# Sequence changes in a minibinder against cytochrome c

The target was cytochrome c from Pseudomonadota.

Target sequence: MSTHCKQTLFITLLVVVGLTACQPESDEEQSLAPGQEPYLRYCASCHGNQGQGRPPSFPPLAGSEWTELAPEGLAAIVLLGLRGEIEVAGERYRGFMPPLKHIDDAQLAAIVNFMTAQWADSGSELAPADIAELRASLAGRGPLEGREGLDELIGERP

Starting binder sequence: GERAEFRRLFEAFDRLFDAFEKELEKEENGEGENSEEAERLARKLKKLLKTMLQIGLPEFMEAYGDTMDDEDLDDEELYYFFKVYKIMFEALLQ

In silico complex, binder last:
């Protein structure tokens, strides 16, 4: 009984998964990282639960050089949207990231901090007030036009 | 209520999107269908998208309403445009 428990249980696991705790930690999704819940709610349907993207339409966040941008730049993409051809991790993407202005300041700060903590070399520490200030500065702007549009926006900020 | 209406509109949108996708595949494969049918389907999709945004995502009407009326988008841009909103509408229905 002490050996090959895993192999004997695999035949019964097709029937009783979730009743016996052979790997209980994999079934407990209650312990999300900070910012992960709003990421899953607002971002993951396009970018994947692990930020892997959905080629050829939706670029990855994991492994994306875009996550190394200024954190306010990532927030601006979410608030304004992004259109035109871009390059992410050596691949071209042509499409449209919609503006998600309905995400509140606290949730958007948490999303950006989650993305940079998970997939950038260093995390960010945006506060809700940073998002409020950014949102006010972006009032009246349309979607960003490619990487060039984002770079211009970042260069304009004091 | 509004959720049931949104779901019915989404089902229509999904069918029209599938037809639009198939029409673009025919053009790509050189099977003779021209842009008239794709254009017709795109107009129907734009009209339906406007209605669905007003119900489910009204803030997006303010941000890019003019884009939906813009005749400058080519078929590939329209395909990705509709696909993005299809995915977002699916998320709203969960």
């Amino acid at each position: 009984m002490s050996t090959h428990c895993k192999q004997t249980l695999f035949i019964t696991l097709l029937v009783v998964v979730g009743l016996t705790a052979c790997q209980p930690e994999s079934d407990e999704e209650q312990s999300l990282a900070p910012g992960q819940e709003p990421y899953l709610r607002y971002c993951a349907s396009c970018h994947g639960n692990q930020g892997q993207g959905r080629p050829p339409s939706f670029p990855p966040l994991a492994g994306s050089e875009w996550t190394e941008l200024a954190p306010e730049g990532l927030a601006a993409i979410v608030l304004l949207g992004l259109r035109g051809e871009i390059e992410v991790a050596g691949e071209r993407y042509r499409g449209f990231m919609p503006p998600l202005k309905h995400i509140d300041d606290a949730q958007l700060a948490a999303i950006v901090n989650f993305m940079t903590a998970q997939w950038a070399d260093s995390g960010s520490e945006l506060a809700p007030a940073d998002i409020a200030e950014l949102r006010a500065s972006l009032a009246g702007r349309g979607p960003l036009e490619g990487r060039e549009g984002l770079d211009e926006l970042i260069g304009e900020r004091p | 209520g509004e959720r049931a209406e949104f779901r019915r509109l989404f089902e229509a949108f999904d069918r029209l999107f599938d037809a639009f996708e198939k029409e673009l595949e025919k053009e790509e494969n050189g099977e003779g269908e021209n842009s008239e049918e794709a254009e017709r389907l795109a107009r129907k999709l734009k009209k339906l998208l406007k209605t669905m945004l007003q119900i489910g995502l009204p803030e997006f009407m303010e941000a890019y309403g003019d884009t939906m009326d813009d005749e400058d988008l080519d078929d590939e841009e329209l395909y990705y445009f509709f696909k993005v909103y299809k995915i977002m509408f699916e998320a709203l229905l969960q």

All structures and effects reported here were predicted by a structural model and, though plausible, have not been verified by experiment.

## Lys83→Gln and Val84→Ser

The variant carrying Lys83→Gln and Val84→Ser, both in binder helix 4, was predicted to bind better than the starting design. Gln83 kept the lysine's hydrogen bond to target Ser57 and its contact with Phe58. Val84 had rested against target Phe58 and Pro98, whereas Ser84 touched Pro98 and formed a hydrogen bond to the backbone of Phe96. That new bond may have helped, although the two changes were not tested separately. This variant became the baseline.

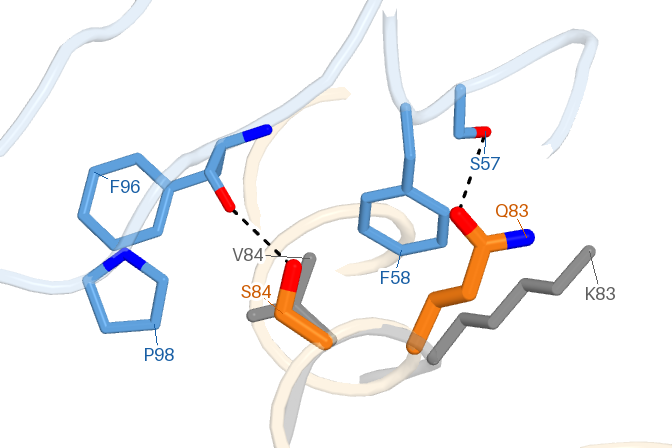
Lys83→Gln and Val84→Ser near target Ser57, Phe58, Phe96 and Pro98, with old side chains in gray, new ones in orange and target residues in blue. Only one of the repeated predictions is pictured each time, with dashes for its possible hydrogen bonds; the text counts only contacts that most of the models share.

## Phe60→Glu and Ser84→Met

Together, Phe60→Glu and Ser84→Met lowered the predicted affinity. In helix 3, Phe60 had lain against target Leu100 and His102; the glutamate kept His102 but exchanged Leu100 for Tyr42. Met84 reached target Phe58 and Pro98 but gave up the backbone hydrogen bond. Binder Glu59, Ala63 and Gln83 also lost contacts, while Tyr64 and Glu76 gained some. Losing either the aromatic ring or the hydroxyl could have been responsible, and neither change was kept.

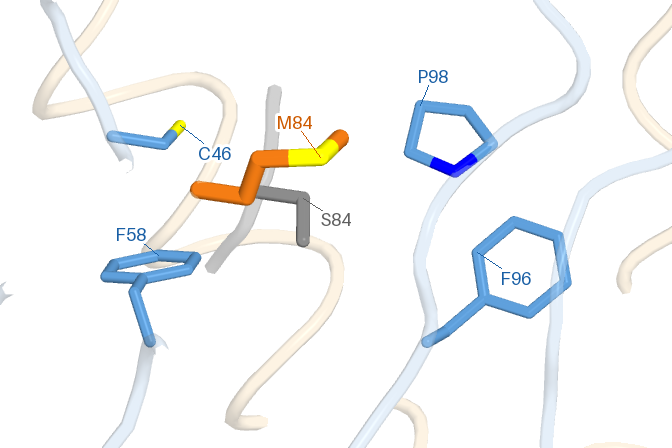
Ser84→Met with target Cys46, Phe58, Phe96 and Pro98.

## Glu77→Met

After Glu77→Met in helix 4, the computed affinity was about the same. The glutamate's salt bridge with target Arg83 gave way to packing against target Arg83 and Gly84. The methionine's contacts may have offset the lost charge pair. The baseline retained Glu77.

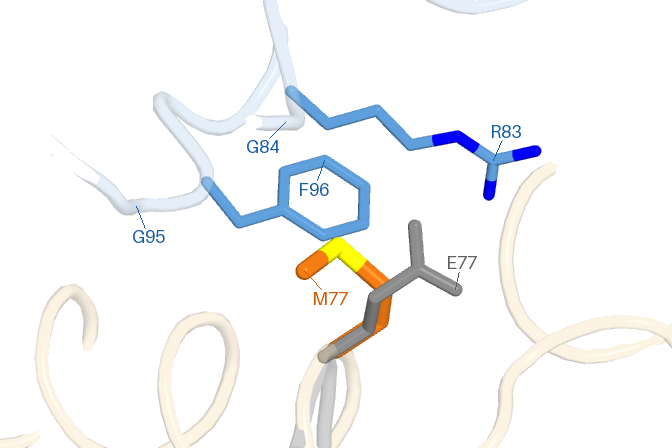
Glu77→Met with target Arg83, Gly84, Gly95 and Phe96.

## Asp66→Gly

Asp66→Gly in helix 3 registered as a predicted loss of affinity. The aspartate had formed a salt bridge with target Lys101, while the glycine made no lasting contact. Binder Ala63 also left target Pro99, although Phe60, Leu73 and Ser84 found new contacts. The missing charge pair was a likely cause, perhaps compounded by glycine's tendency to loosen helices. The change was discarded.

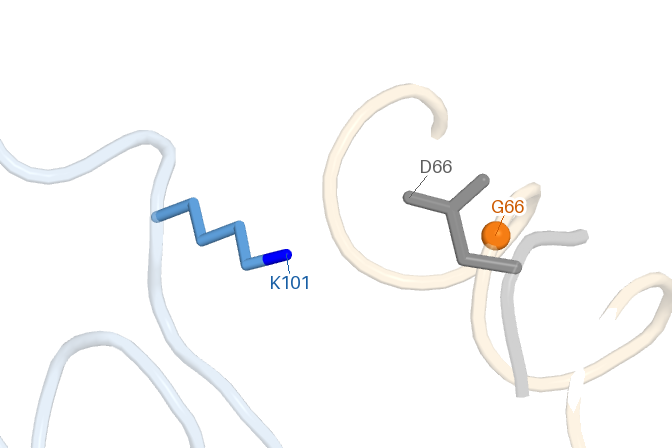
Asp66→Gly with target Lys101.

## Glu59→Asn

The modelled binding outcome for Glu59→Asn, relative to the baseline, was a loss. Both side chains touched target His102 from helix 3, so the local contact did not explain the result. Farther away, binder Gln83 lost target Phe58 and Ile87 lost target Cys46. Binder Glu71 gained a salt bridge with target Arg83 and contact with Pro143, but approached the like-charged Glu145. Glu59 was retained.

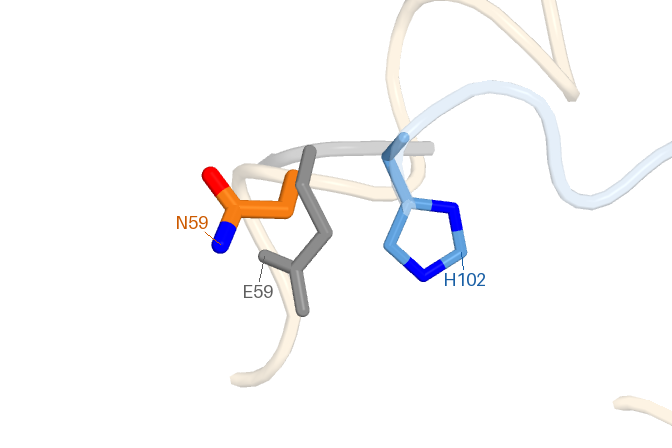
Glu59→Asn with target His102.

## Tyr80→Gln and Phe81→Trp

The variant combining Tyr80→Gln and Phe81→Trp was predicted to bind far worse, and the model could not place it reliably on the target. In the baseline, Tyr80 lay along target Arg94, Gly95 and Phe96, and its helix 4 neighbor Phe81 also met Phe96. One ring had been removed and the other enlarged, either of which could have spoiled the fit. Both changes were dropped.

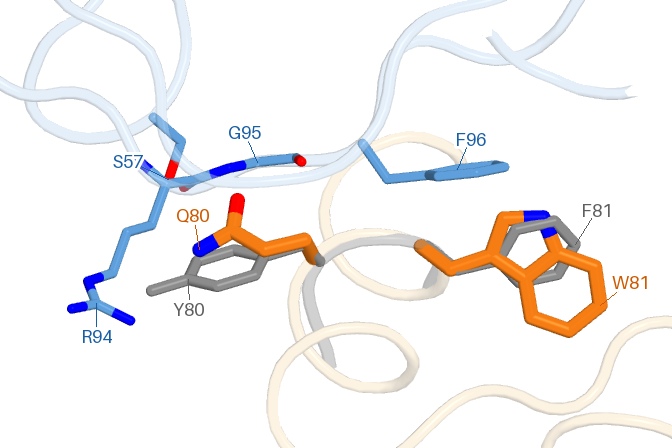
Tyr80→Gln and Phe81→Trp, laid onto the baseline pose, with target Ser57, Arg94, Gly95 and Phe96.

## Thr67→Ala

Thr67→Ala in helix 3 reduced the expected affinity. The threonine had only grazed target Phe96 and Pro99. The alanine settled against Phe96, but the binder as a whole shifted, suggesting that even this lightly engaged position helped set the binding geometry. Thr67 stayed in the baseline.

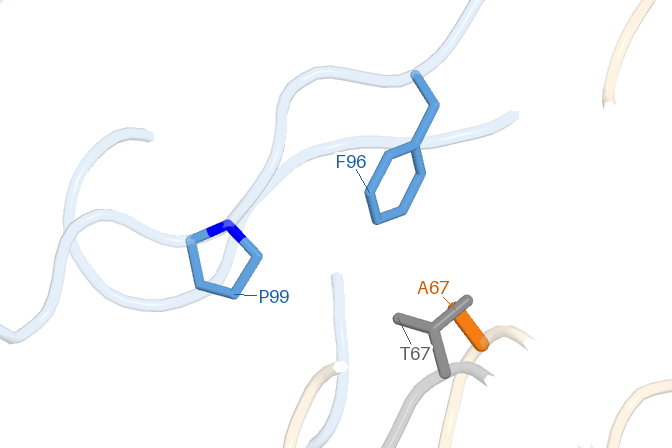
Thr67→Ala with target Phe96 and Pro99.

## Glu77→Lys and Tyr80→Leu

After Glu77→Lys and Tyr80→Leu, the predicted affinity was much lower, with no dependable binding arrangement. The lysine put a positive charge where glutamate had paired with target Arg83, and the leucine replaced the flat ring that had covered target Arg94 to Phe96. Charge repulsion and poorer packing were both plausible but could not be separated. Neither change was carried forward.

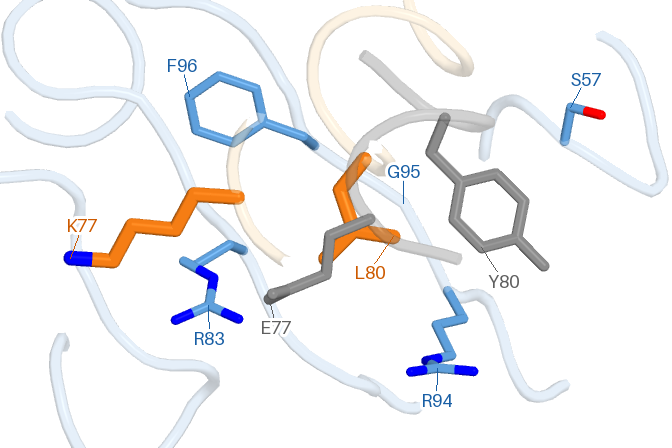
Glu77→Lys and Tyr80→Leu with target Ser57, Arg83, Arg94, Gly95 and Phe96.

## Glu77→Pro and Ser84→Met

The pairing of Glu77→Pro with Ser84→Met signalled a large loss in modelled affinity and left the binder's placement uncertain. Proline could not form the salt bridge with target Arg83 and may have distorted helix 4. Methionine lacked the hydroxyl that had bonded to the target Phe96 backbone. The earlier Met84 variant had still docked, which cast suspicion on the proline without isolating it. The baseline was unchanged.

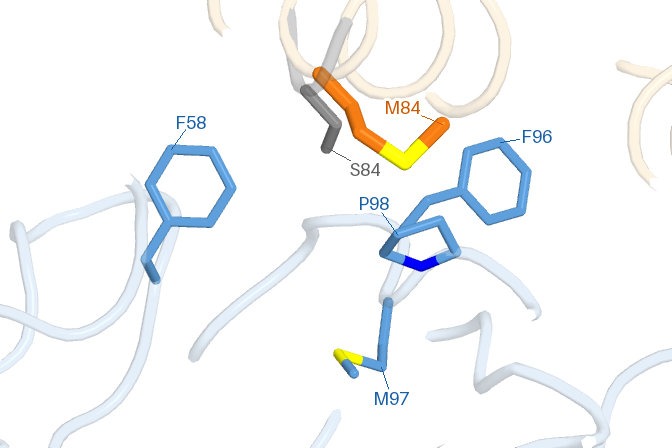
Ser84→Met with target Phe58, Phe96, Met97 and Pro98.

## Phe81→Trp

For Phe81→Trp alone, the predicted outcome against the baseline was a large loss, and no credible complex emerged. Phe81 had been in contact with target Phe96, and the larger indole ring probably did not fit the same space. This change was therefore sufficient to account for the earlier result with Tyr80→Gln, leaving the glutamine's own effect unknown. Phe81 was kept.

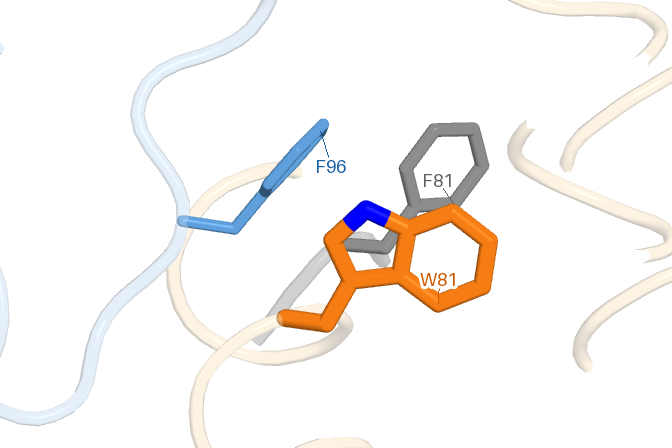
Phe81→Trp with target Phe96.

## Ala63→Leu

The Ala63→Leu variant was computed to bind the target less well. From helix 3, the alanine had touched only target Pro99, whereas the leucine also reached Leu100 and Lys101. The broader contact brought no benefit, possibly because the extra bulk crowded a close approach between the helix and this target loop. The baseline kept the alanine.

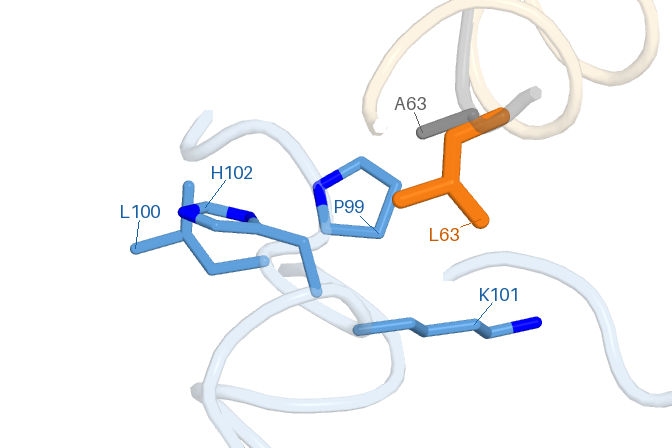
Ala63→Leu with target Pro99, Leu100, Lys101 and His102.

## Tyr80→Arg

Tyr80→Arg weakened predicted binding. The arginine still touched target Gly95 and formed a hydrogen bond to Ser57, but it lost the tyrosine's contacts with Arg94 and Phe96. Binder Asp74 gained a salt bridge with target Arg94, and Glu76 moved against the same residue. These additions apparently did not make up for the aromatic ring, and the change was not adopted.

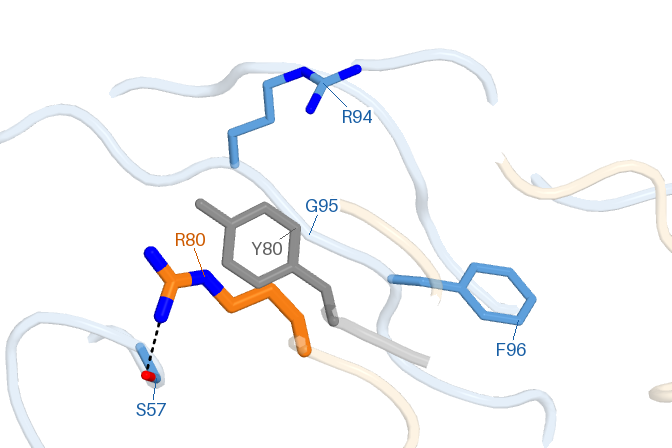
Tyr80→Arg with target Ser57, Arg94, Gly95 and Phe96.

## Phe60→Ile and Ser84→Thr

Following Phe60→Ile and Ser84→Thr, the modelled affinity was lower. Ile60 merely brushed target Pro99 and Leu100, where phenylalanine had engaged Leu100 and His102. Thr84 preserved the backbone hydrogen bond and added contact with target Phe58, which binder Gln83 lost. Binder Ala63 moved from target Pro99 to Lys101, and Tyr64 met Pro99. Looser packing at position 60 was a plausible cause, but the threonine could not be excluded. Both changes were set aside.

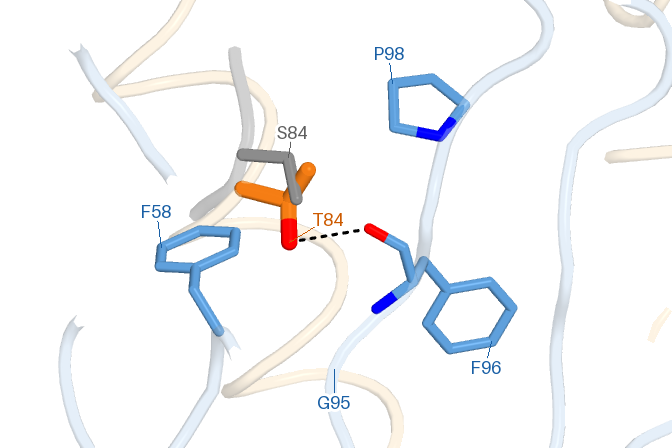
Ser84→Thr with target Phe58, Gly95, Phe96 and Pro98.

## Glu77→Asp

Glu77→Asp registered as a predicted gain in affinity. The aspartate maintained the salt bridge with target Arg83 and also nestled against that residue and Phe96. Glutamate had offered the charge pair and methionine had offered packing, with similar results, so the shorter acid may have benefited from supplying both. This variant became the new baseline.

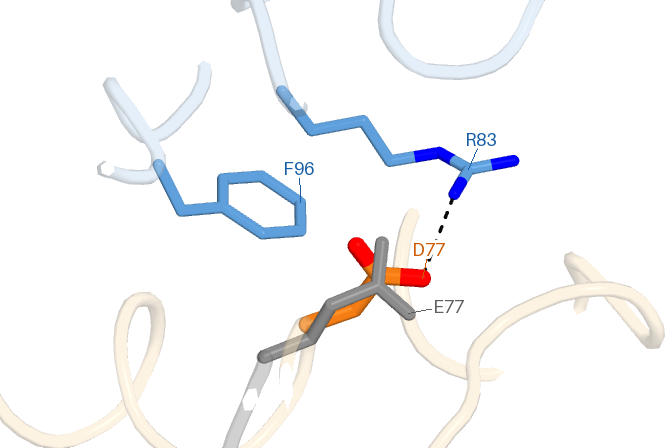
Glu77→Asp with target Arg83 and Phe96.

## Tyr80→Ile

Compared with the new baseline, Tyr80→Ile produced a large loss in predicted binding, and the model found no convincing position for the binder. A short, branched side chain probably could not cover target Arg94, Gly95 and Phe96 as the tyrosine had. Together with the other variants at this position, the result suggested that reach and a flat ring mattered more than hydrophobicity alone. Tyr80 was retained.

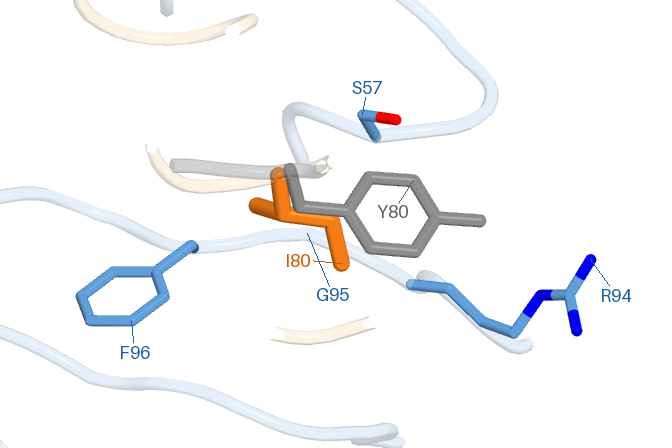
Tyr80→Ile, laid onto the baseline pose, with target Ser57, Arg94, Gly95 and Phe96.

## Leu73→His

The Leu73→His variant, altered in the loop before helix 4, was expected to bind far worse. The leucine had leaned against target Arg83 and Phe96. The histidine kept Phe96 and formed a hydrogen bond to Arg83, while binder Asp77 lost its packing against that arginine. A polar ring may have suited this spot poorly, but these modest differences did not explain the size of the loss. The change was discarded.

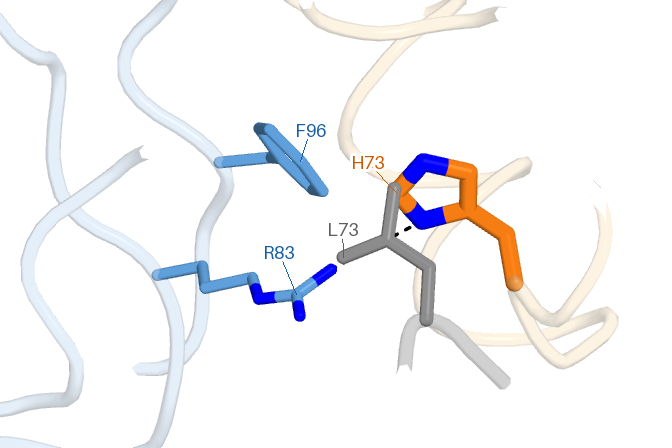
Leu73→His with target Arg83 and Phe96.

## Tyr85→Leu

Tyr85→Leu in helix 4 left the predicted affinity essentially unchanged. The leucine took over the tyrosine's contact with target Pro98. Binder Tyr64 gained target Pro98 and Pro99, and Phe81 gained Pro98, while Ala63 lost Pro99 and Asp66 lost its salt bridge with Lys101. These exchanges seemed to balance, and the baseline kept Tyr85.

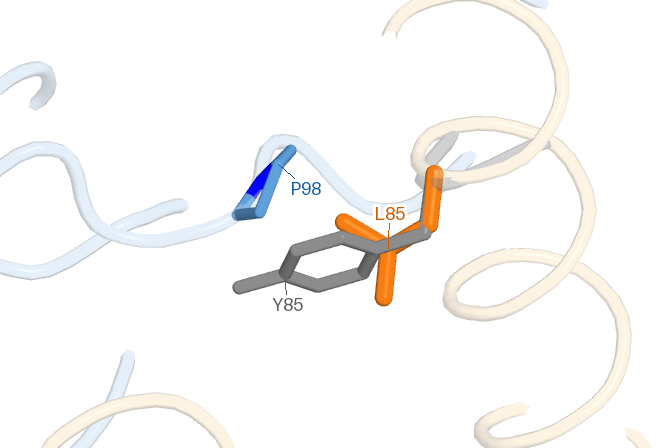
Tyr85→Leu with target Pro98.

## Asp66→Glu

After Asp66→Glu, the computed affinity was higher. Both acids formed a salt bridge with target Lys101, so the contacts alone did not account for the gain. The longer glutamate may have reached the lysine more easily, and it is generally better suited to a helix, a reading consistent with the loss seen for glycine. The change was carried forward.

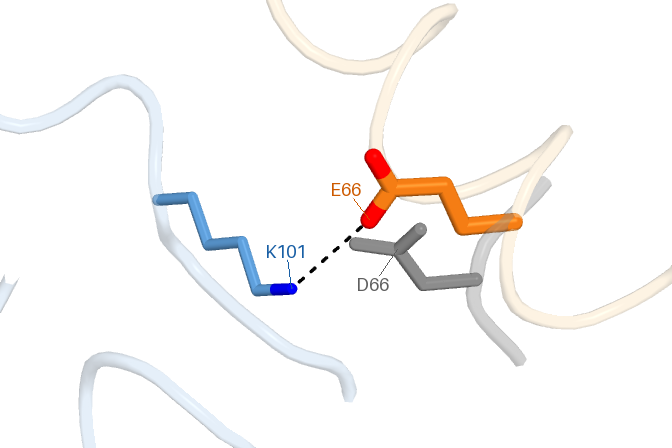
Asp66→Glu with target Lys101.

## The resulting design

The best design combined Asp66→Glu, Glu77→Asp, Lys83→Gln and Val84→Ser. It was predicted to bind far better than the starting design, and its interface was modelled with confidence.

Final binder sequence: GERAEFRRLFEAFDRLFDAFEKELEKEENGEGENSEEAERLARKLKKLLKTMLQIGLPEFMEAYGETMDDEDLDDEDLYYFFQSYKIMFEALLQ

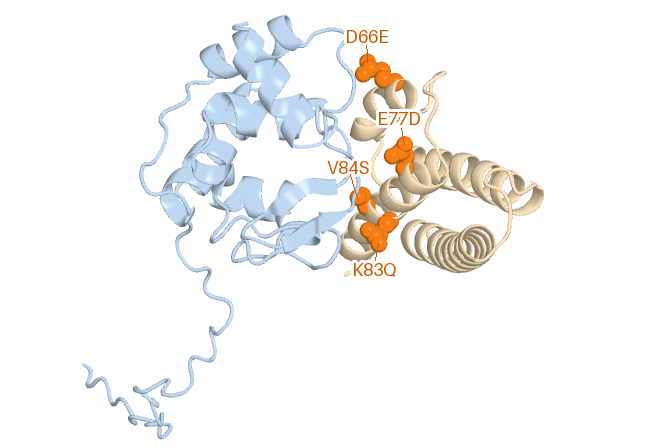
The final complex, with the target in pale blue, the binder in pale orange and side chains that differ from the start as orange spheres.

## What the predictions favored

The modelled interface centered on target Arg94 to His102, met by binder helices 3 and 4. The predictions favored tyrosine at binder position 80 across target Arg94 to Phe96, with phenylalanine at 81 and leucine at 73 against Phe96. They also favored acids facing the target's basic residues: glutamate at 66 for Lys101 and aspartate at 77 for Arg83. Binder Glu76 paired with target Arg94 but was not varied.

Serine at binder position 84, bonded to the target Phe96 backbone, and glutamine at 83, bonded to target Ser57, were favored as a pair. Binder Ile87, also never varied, lay against target Ser45, Cys46, Arg54 and Phe58. In helix 3, the predictions supported glutamate at 59 beside target His102, a small alanine at 63 against Pro99, and threonine at 67. Phenylalanine at 60 also appeared preferable, although it was only replaced alongside other changes. Position 85 accepted either tyrosine or leucine against target Pro98.

The changes most clearly to avoid were tryptophan at 81, histidine at 73 and loss of the ring at 80, followed by extra bulk at 63 and glycine at 66. Lysine and proline at 77 and methionine and threonine at 84 were suspect on the evidence of paired changes only. Additional contacts did not reliably improve predicted binding, and the favored changes were modest polar substitutions that left the aromatic packing in place.